The target is the peptidoglycan recognition protein of Leptidea sinapis.

Target sequence: MDSECGEVPLAWWGSDRPPNNPVPLEKPVYYVIIQHTVSPECYTDEECVHLLRKIREVHIIKRKFNDIGNSFYVASNGNIYEGAGWNVGRHTRGYNNKSIGISFIGDFRDKLPTDAALKSAQEFIMCHVDNRNIFGDYKLLGHYQVSNTTSPGHLLKELIQTWPNFSKTVE

Starting minibinder sequence: MEEPYPAYRYSSLRADPATRRLYRITGLAYRDAAGRIVKRELNARLLTGPPAERVLRSLRIIP

A model of the two together, with the target as the first chain:
Amino acid sequence: MDSECGEVPLAWWGSDRPPNNPVPLEKPVYYVIIQHTVSPECYTDEECVHLLRKIREVHIIKRKFNDIGNSFYVASNGNIYEGAGWNVGRHTRGYNNKSIGISFIGDFRDKLPTDAALKSAQEFIMCHVDNRNIFGDYKLLGHYQVSNTTSPGHLLKELIQTWPNFSKTVE
Amino acid sequence: MEEPYPAYRYSSLRADPATRRLYRITGLAYRDAAGRIVKRELNARLLTGPPAERVLRSLRIIP
Repeated sequence: MDSECGEVPLAWWGSDRPPNNPVPLEKPVYYVIIQHTVSPECYTDEECVHLLRKIREVHIIKRKFNDIGNSFYVASNGNIYEGAGWNVGRHTRGYNNKSIGISFIGDFRDKLPTDAALKSAQEFIMCHVDNRNIFGDYKLLGHYQVSNTTSPGHLLKELIQTWPNFSKTVE
Repeated sequence: MEEPYPAYRYSSLRADPATRRLYRITGLAYRDAAGRIVKRELNARLLTGPPAERVLRSLRIIP
């Protein structure tokens, strides 16, 4: 099985660059951290691939990351794209080696992601819990709880508090 | 656009709120002639019992 929970593999969308994610995560992970890219949204595979390749370039060239920072990216059409995947990402200082970062593609400071994106993200998390890549008692956190940021935006920040396993405490 | 990319195998969960059912989906994905990702479902297996109910409850589809 090349894609465990429906994500588009990095090798498929990111063929313009070889993968450079050398450090596997220890699975299962205990933290799932929700954020957003603060970028335009994308609704077609072509738009999303183009945008993700640009984000990847910025991360590698300007930010000096090994590869794209978040573990998975959720598009407004409901597609989910593998970033760092099940390798240690660069999305949340102090948490990269014990978490996955799920970033909604878009700027959600003043609006929610689409219903398709929200449904897909929740099904994706549950799929990985079922596959034992995420602990059943994992903590769902918003990025704001573990970094100095307003991410994932105040509307999504409020919404994820209603999601399974949302934790008001980091520990 | 590049030539059609080879197929890859995928699995996923799909919850249907209208019927309150949970499915394990397996299939193939490929790039069509326009370069778009197309998924061909090969199997949709109904999941039942307490494990499926826990997922549906977590997704707020059942109480």

All structures and binding effects described here were inferred by computation, and none was observed in an experiment.

## Trial 1: L13R

L13R lowered predicted affinity. In the parent, Leu13 on the binder's first strand rested against the target's Met126 and Cys127, whereas the arginine variant could not be placed reliably. A charged side chain probably suits this sulfur-containing, nonpolar patch poorly, even with acidic residues nearby.

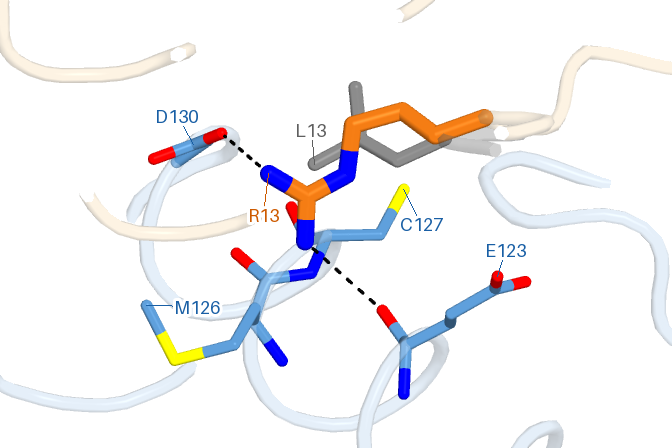
L13R near the target's Glu123, Met126, Cys127 and Asp130, with the old side chain gray, the new one orange and target residues blue. These views use one predicted model apiece and draw its polar contacts as dashes; only those that persist from model to model count as bonds in the text.

## Trial 2: R9N and L59I

With R9N and L59I, predicted affinity was much lower. The binder's Arg9 had touched the target's Met1 and paired its backbone with Asp2 and Ser3, while Leu59, in the binder's helix, had lain against the target's Gln122 and Met126. The variant's placement was uncertain. Asparagine is a poor strand former and beta-branched isoleucine is less comfortable in helices, so either could have been responsible.

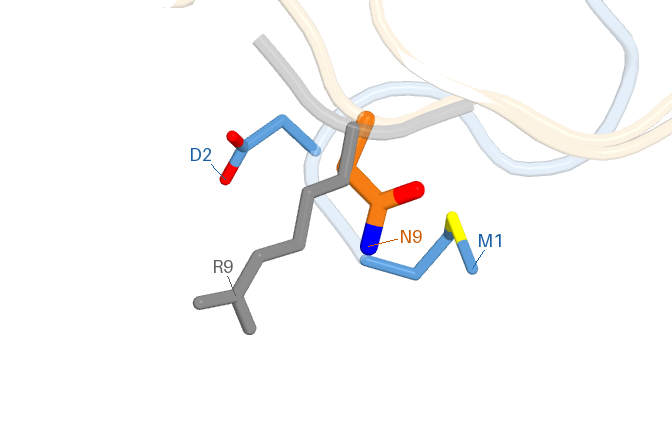
R9N beside the target's Met1 and Asp2, with the variant overlaid on the earlier pose.

## Trial 3: E3R and K39R

E3R and K39R raised predicted affinity, and this design became the parent. On the binder's third strand, Lys39 had hydrogen-bonded to the backbone of the target's Gly6, and Arg39 instead formed a salt bridge with the target's Asp45. Arginine's longer reach plausibly helped. Binder position 3 made no lasting contact either way, but its charge reversal might also have mattered on this acidic face.

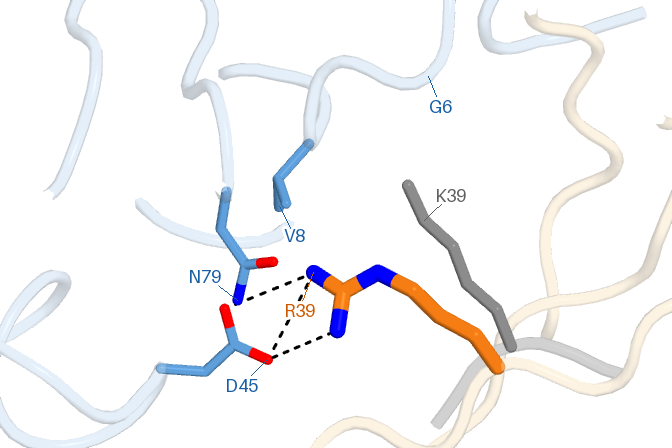
K39R with the target's Gly6, Val8, Asp45 and Asn79.

## Trial 4: R31K and L59Q

Predicted affinity fell sharply with R31K and L59Q. Arg31, on the binder's second strand, had leaned on the target's Trp12, and Leu59 on its Gln122 and Met126. No dependable binding mode emerged. Lysine lacks arginine's flat guanidinium group and glutamine is much more polar than leucine, so both contacts may have suffered.

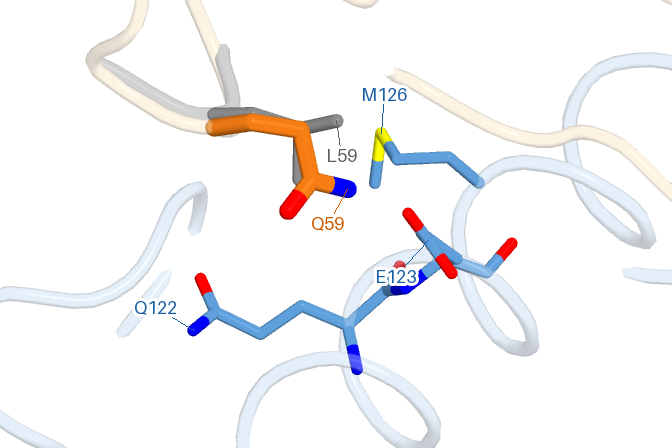
L59Q near the target's Gln122, Glu123 and Met126, with the variant superimposed on the earlier pose.

## Trial 5: L13Y and V55Y

The pair L13Y and V55Y gave far lower predicted affinity. The binder's Tyr13 kept leucine's contact with the target's Cys127 and added a hydrogen bond to Asp130. Tyr55 in the helix stayed against the target's Met126, as valine had, and bonded to the Glu123 backbone. However, the binder's Arg9 lost its backbone bonds to the target's Asp2. The bulky rings may have shifted the binder, costing more than their new bonds returned.

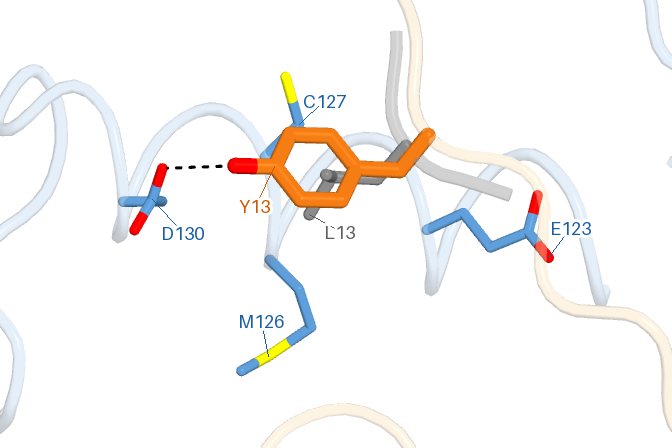
L13Y among the target's Glu123, Met126, Cys127 and Asp130.

## Trial 6: P4A and I25V

Predicted affinity was higher with P4A and I25V, and both were carried forward. Neither binder position, 4 in the opening loop or 25 on the second strand, touched the target consistently before or after. The contacts therefore did not explain the gain, though an effect on the binder's own fold was possible.

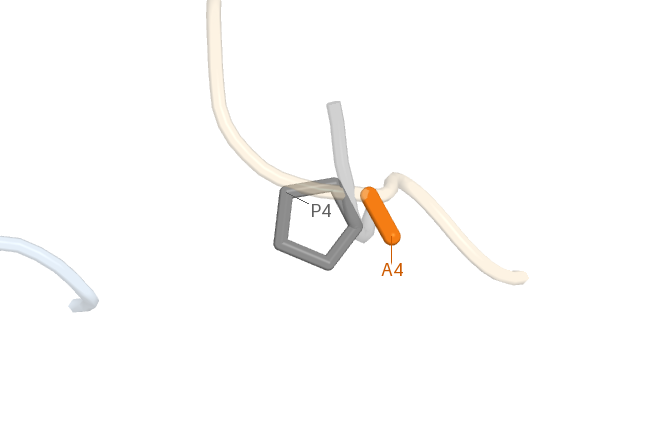
P4A, with no target residue near enough to draw.

## Trial 7: A29V and S58F

A29V with S58F left predicted affinity much lower. Ala29, on the binder's second strand, had only grazed the target's Trp12, and Ser58 in the helix had sat against the target's Pro164. The model could not settle on an arrangement for the variant. Both edits added bulk, so crowding was possible at either site.

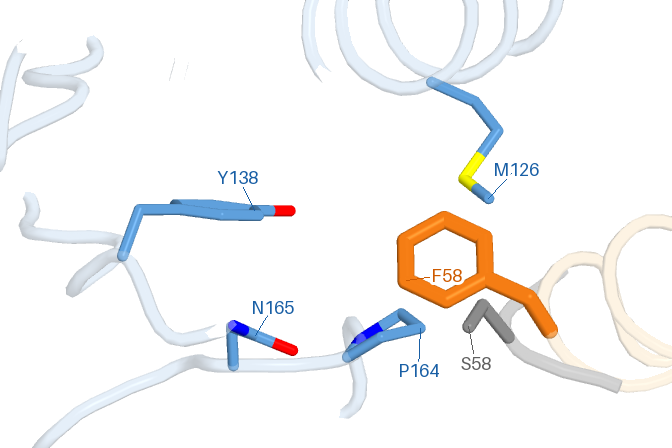
S58F with the target's Met126, Tyr138, Pro164 and Asn165.

## Trial 8: L46P

L46P gave higher predicted affinity and became the new parent. Position 46, on the binder's third strand, had no persistent target contact as either residue, but the interface shifted. The binder's Ala15 settled against the target's Glu123, Ile37 against Val8, and Arg24 bonded to the Cys127 backbone. Meanwhile, the binder's Arg31 and Arg60 lost bonds to the target's backbone, and Arg39 lost its salt bridge with Asp45. Proline may have acted indirectly, by restraining the binder's backbone.

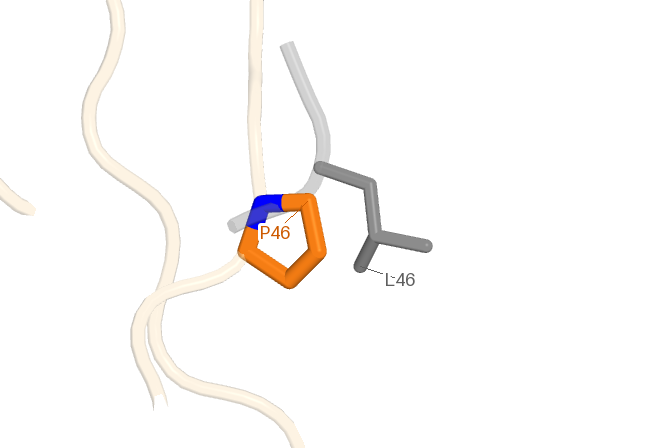
L46P, with no target residue close enough to show.

## Trial 9: R54Y and L59A

A large drop in predicted affinity followed R54Y and L59A, both in the binder's helix. Arg54 had lain against the target's Pro164, and Leu59 against Lys119 and Gln122. The variant had no trustworthy placement. Alanine probably could not cover the surface that leucine had, although the tyrosine could also have been at fault.

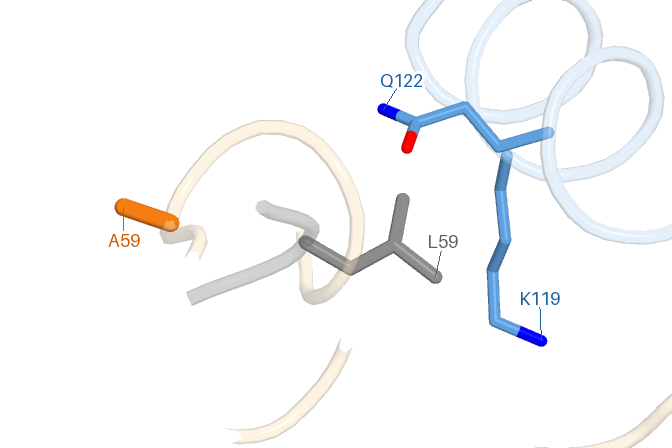
L59A beside the target's Lys119 and Gln122, with the variant overlaid on the earlier pose.

## Trial 10: R9E and R39V

R9E and R39V lowered predicted affinity. The binder's Glu9 kept the backbone pairing with the target's Ser3, extended it to Asp2 and touched Met1. Val39, however, lost the hydrogen bonds that Arg39 had made to the target's Gly6 backbone and Asn79. The binder's Arg31 gained a salt bridge with the target's Asp45, while Ile37 lost its backbone bond there. Losing arginine's hydrogen bonds, or positive charge near an acidic surface, may have outweighed the gains.

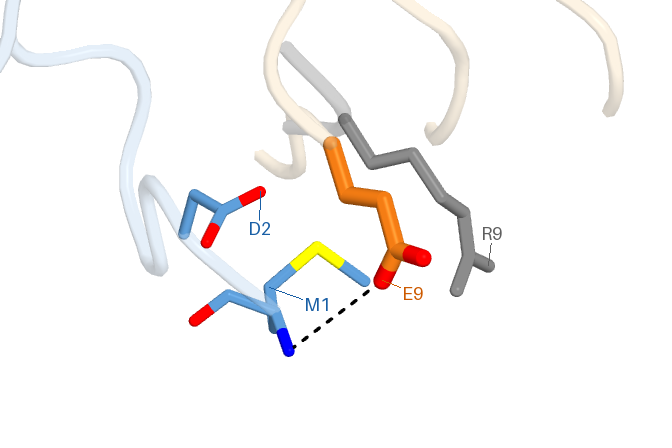
R9E next to the target's Met1 and Asp2.

## Trial 11: P6V and R54P

Predicted affinity was far lower for P6V with R54P. The binder's Pro6, in the opening loop, had rested on the target's Trp12, and Arg54 on its Pro164. How the variant would sit was unclear. Valine gave up a rigid ring well suited to lying against tryptophan, and the new proline risked distorting the helix.

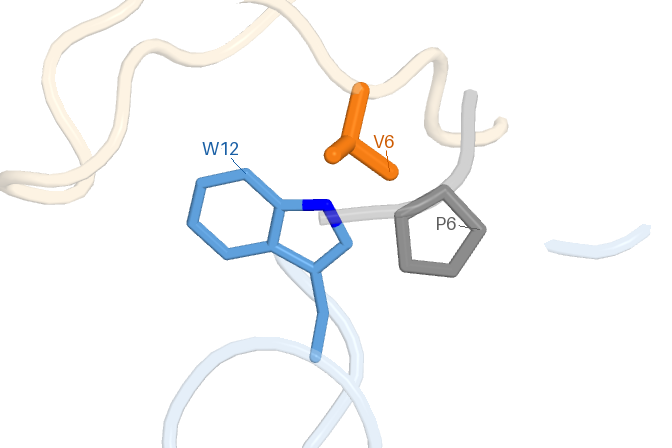
P6V by the target's Trp12, with the variant superimposed on the earlier pose.

## Trial 12: Y5T and R24S

With Y5T and R24S, predicted affinity went down. Thr5 in the binder's loop still touched the target's Trp12, as tyrosine had. On the second strand, Arg24 had formed a salt bridge with the target's Asp130 and hydrogen bonds to Asn131 and the Cys127 backbone, and serine kept none of them. That loss was the likelier cause, though the edits were not tested separately.

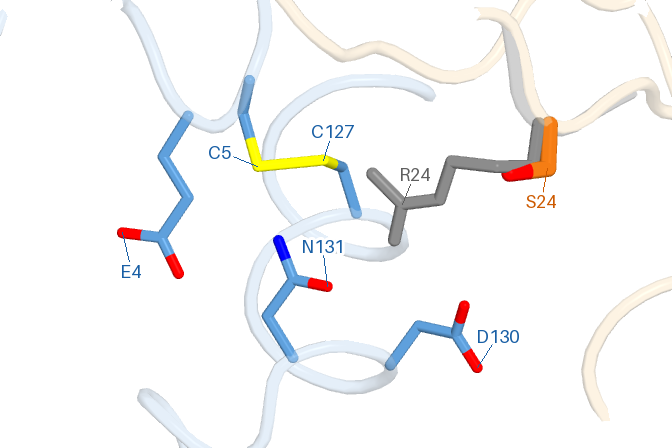
R24S with the target's Glu4, Cys5, Cys127, Asp130 and Asn131.

## Trial 13: R31F

R31F left predicted affinity essentially unchanged, and the parent was kept. Where the binder's Arg31 had touched only the target's Trp12, phenylalanine also reached Val8, Trp13 and Val49. Elsewhere, the binder's Arg24 and Arg39 lost their bonds to the target's Cys127 and Gly6 backbones, perhaps cancelling the wider packing. Positive charge was apparently dispensable at this position.

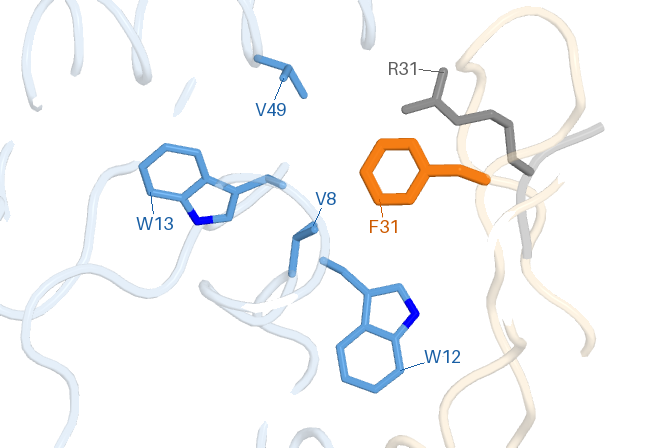
R31F among the target's Val8, Trp12, Trp13 and Val49.

## Trial 14: R31E and R39H

R31E and R39H together made predicted affinity much lower. The binder's Arg31 had covered the target's Trp12, and Arg39 had bonded to its Gly6 backbone and Asn79. The variant could not be positioned with any certainty. Glutamate brought negative charge toward an acidic region, and histidine was shorter than arginine and probably neutral, so either might have hurt.

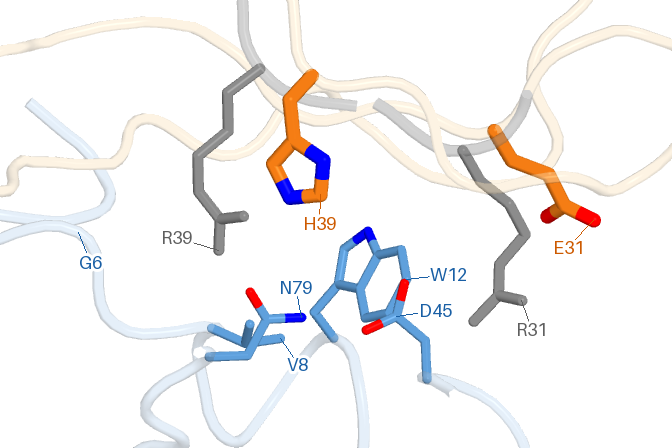
R39H and R31E near the target's Gly6, Val8, Trp12, Asp45 and Asn79, with the variant overlaid on the earlier pose.

## Trial 15: A15G and S58T

Predicted affinity dropped steeply with A15G and S58T. Gly15, on the binder's first strand, kept the backbone hydrogen bonds to the target's Lys119 and Glu123 but lost alanine's packing against Glu123. The binder's Thr58 touched the target's Met126 and Pro164 but lacked serine's hydrogen bond to Gln122. Nearby, the binder's Pro51 and Arg54 came away from Met126 and Pro164, respectively. Threonine's extra methyl may have nudged the helix, or glycine loosened the strand.

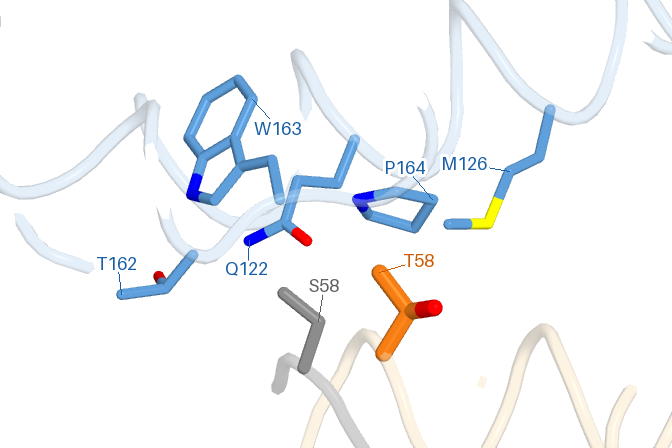
S58T with the target's Gln122, Met126, Thr162, Trp163 and Pro164.

## Trial 16: R31M

R31M alone lowered predicted affinity. The binder's Met31 still touched the target's Trp12, but Arg24 lost its bond to the target's Cys127 backbone. Phenylalanine had lost that bond too, while covering more surface. This suggested that a flat group, guanidinium or aromatic, served here better than a flexible nonpolar chain.

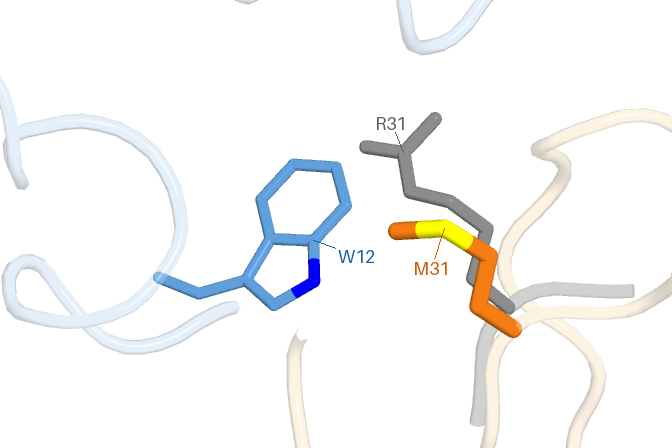
R31M beside the target's Trp12.

## Trial 17: S58V

On its own, S58V gave far lower predicted affinity. The binder's Val58 stayed against the target's Pro164 but could not hydrogen-bond to Gln122, and Ala15 lost its packing against the target's Glu123. Threonine had also missed the Gln122 bond despite its hydroxyl, so beta-branching may have mattered along with polarity.

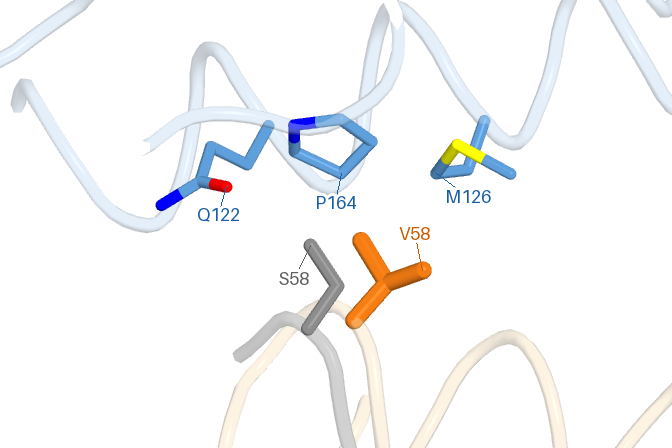
S58V near the target's Gln122, Met126 and Pro164, with the old binder overlaid on the new pose.

## Trial 18: P51K and S58Y

Predicted affinity was lower with P51K and S58Y. In the binder's helix, Lys51 gave up proline's contact with the target's Met126, and Tyr58 kept the Pro164 contact without bonding to Gln122. The binder's Arg24 lost its hydrogen bonds to the target's Cys127 and Asn131, although Arg31 regained its bond to the Trp12 backbone and Arg39 its salt bridge with Asp45. The drop was milder than with valine, so bulk alone probably did not explain the preference at position 58.

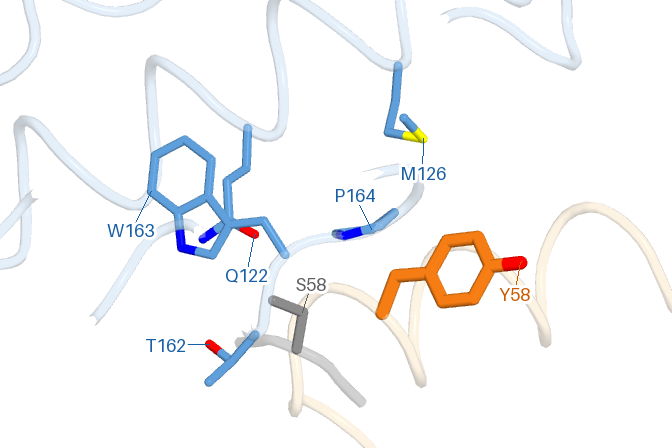
S58Y with the target's Gln122, Met126, Thr162, Trp163 and Pro164.

## Trial 19: R31E

R31E by itself produced much lower predicted affinity. The binder's Arg31 had lain against the target's Trp12, and the glutamate variant had no reliable placement. A short, negative side chain probably suited neither the tryptophan nor the acidic surroundings. This edit could therefore have accounted for the drop in trial 14 without R39H.

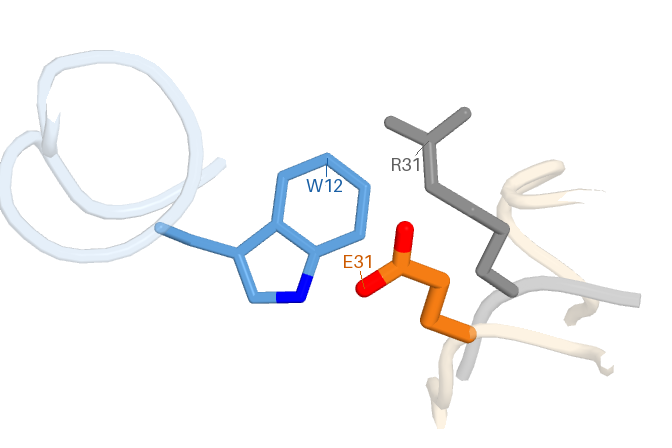
R31E by the target's Trp12, with the variant superimposed on the earlier pose.

## What the predictions favor

The best design came from trial 8 and carried E3R, P4A, I25V, K39R and L46P. Its predicted affinity was far higher than the starting design's, and its interface was modelled with confidence. Of the edited positions, only 39 made steady contact with the target.

Final sequence: MERAYPAYRYSSLRADPATRRLYRVTGLAYRDAAGRIVRRELNARPLTGPPAERVLRSLRIIP

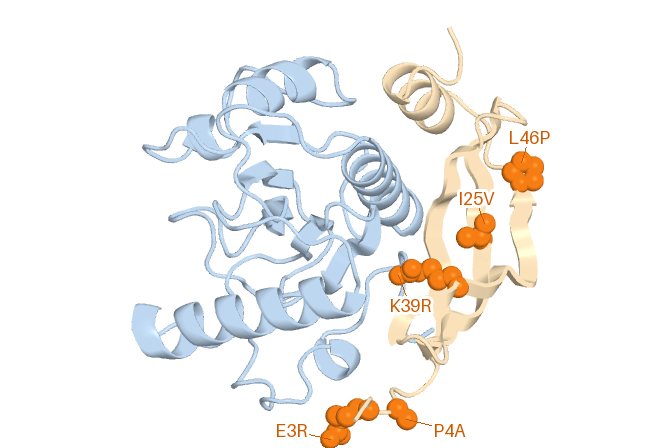
The whole final complex, with the target pale blue, the binder pale orange and side chains that differ from the start as orange spheres.

The predictions favored a binder strand that paired with the target's N-terminal segment, through the backbones of Arg9 and Ser11. Around the target's Trp12, they favored the binder's Tyr5, Pro6 and Tyr8, with a flat side chain, arginine or phenylalanine, at 31. Nearby, the binder's Ile37 met the target's Val8 and Asp45, and arginine at 39 supplied hydrogen bonds to Gly6 and Asn79.

Along the target's helix from Lys119 to Asn131, the favored designs had nonpolar binder residues: Leu13, Ala15, Pro51, Val55 and Leu59. The binder's Arg24 engaged the target's Asp130 and Asn131, Arg54 lay against Pro164, and Ser58 touched Pro164 while bonding to Gln122.

Single edits argued against arginine at binder position 13, glutamate or methionine at 31, and valine at 58. Paired edits, with less certain blame, argued against tyrosines at 13 and 55, shorter side chains at 24 and 39, and replacing Arg54 or Leu59. No substitute for Ser58 was favored.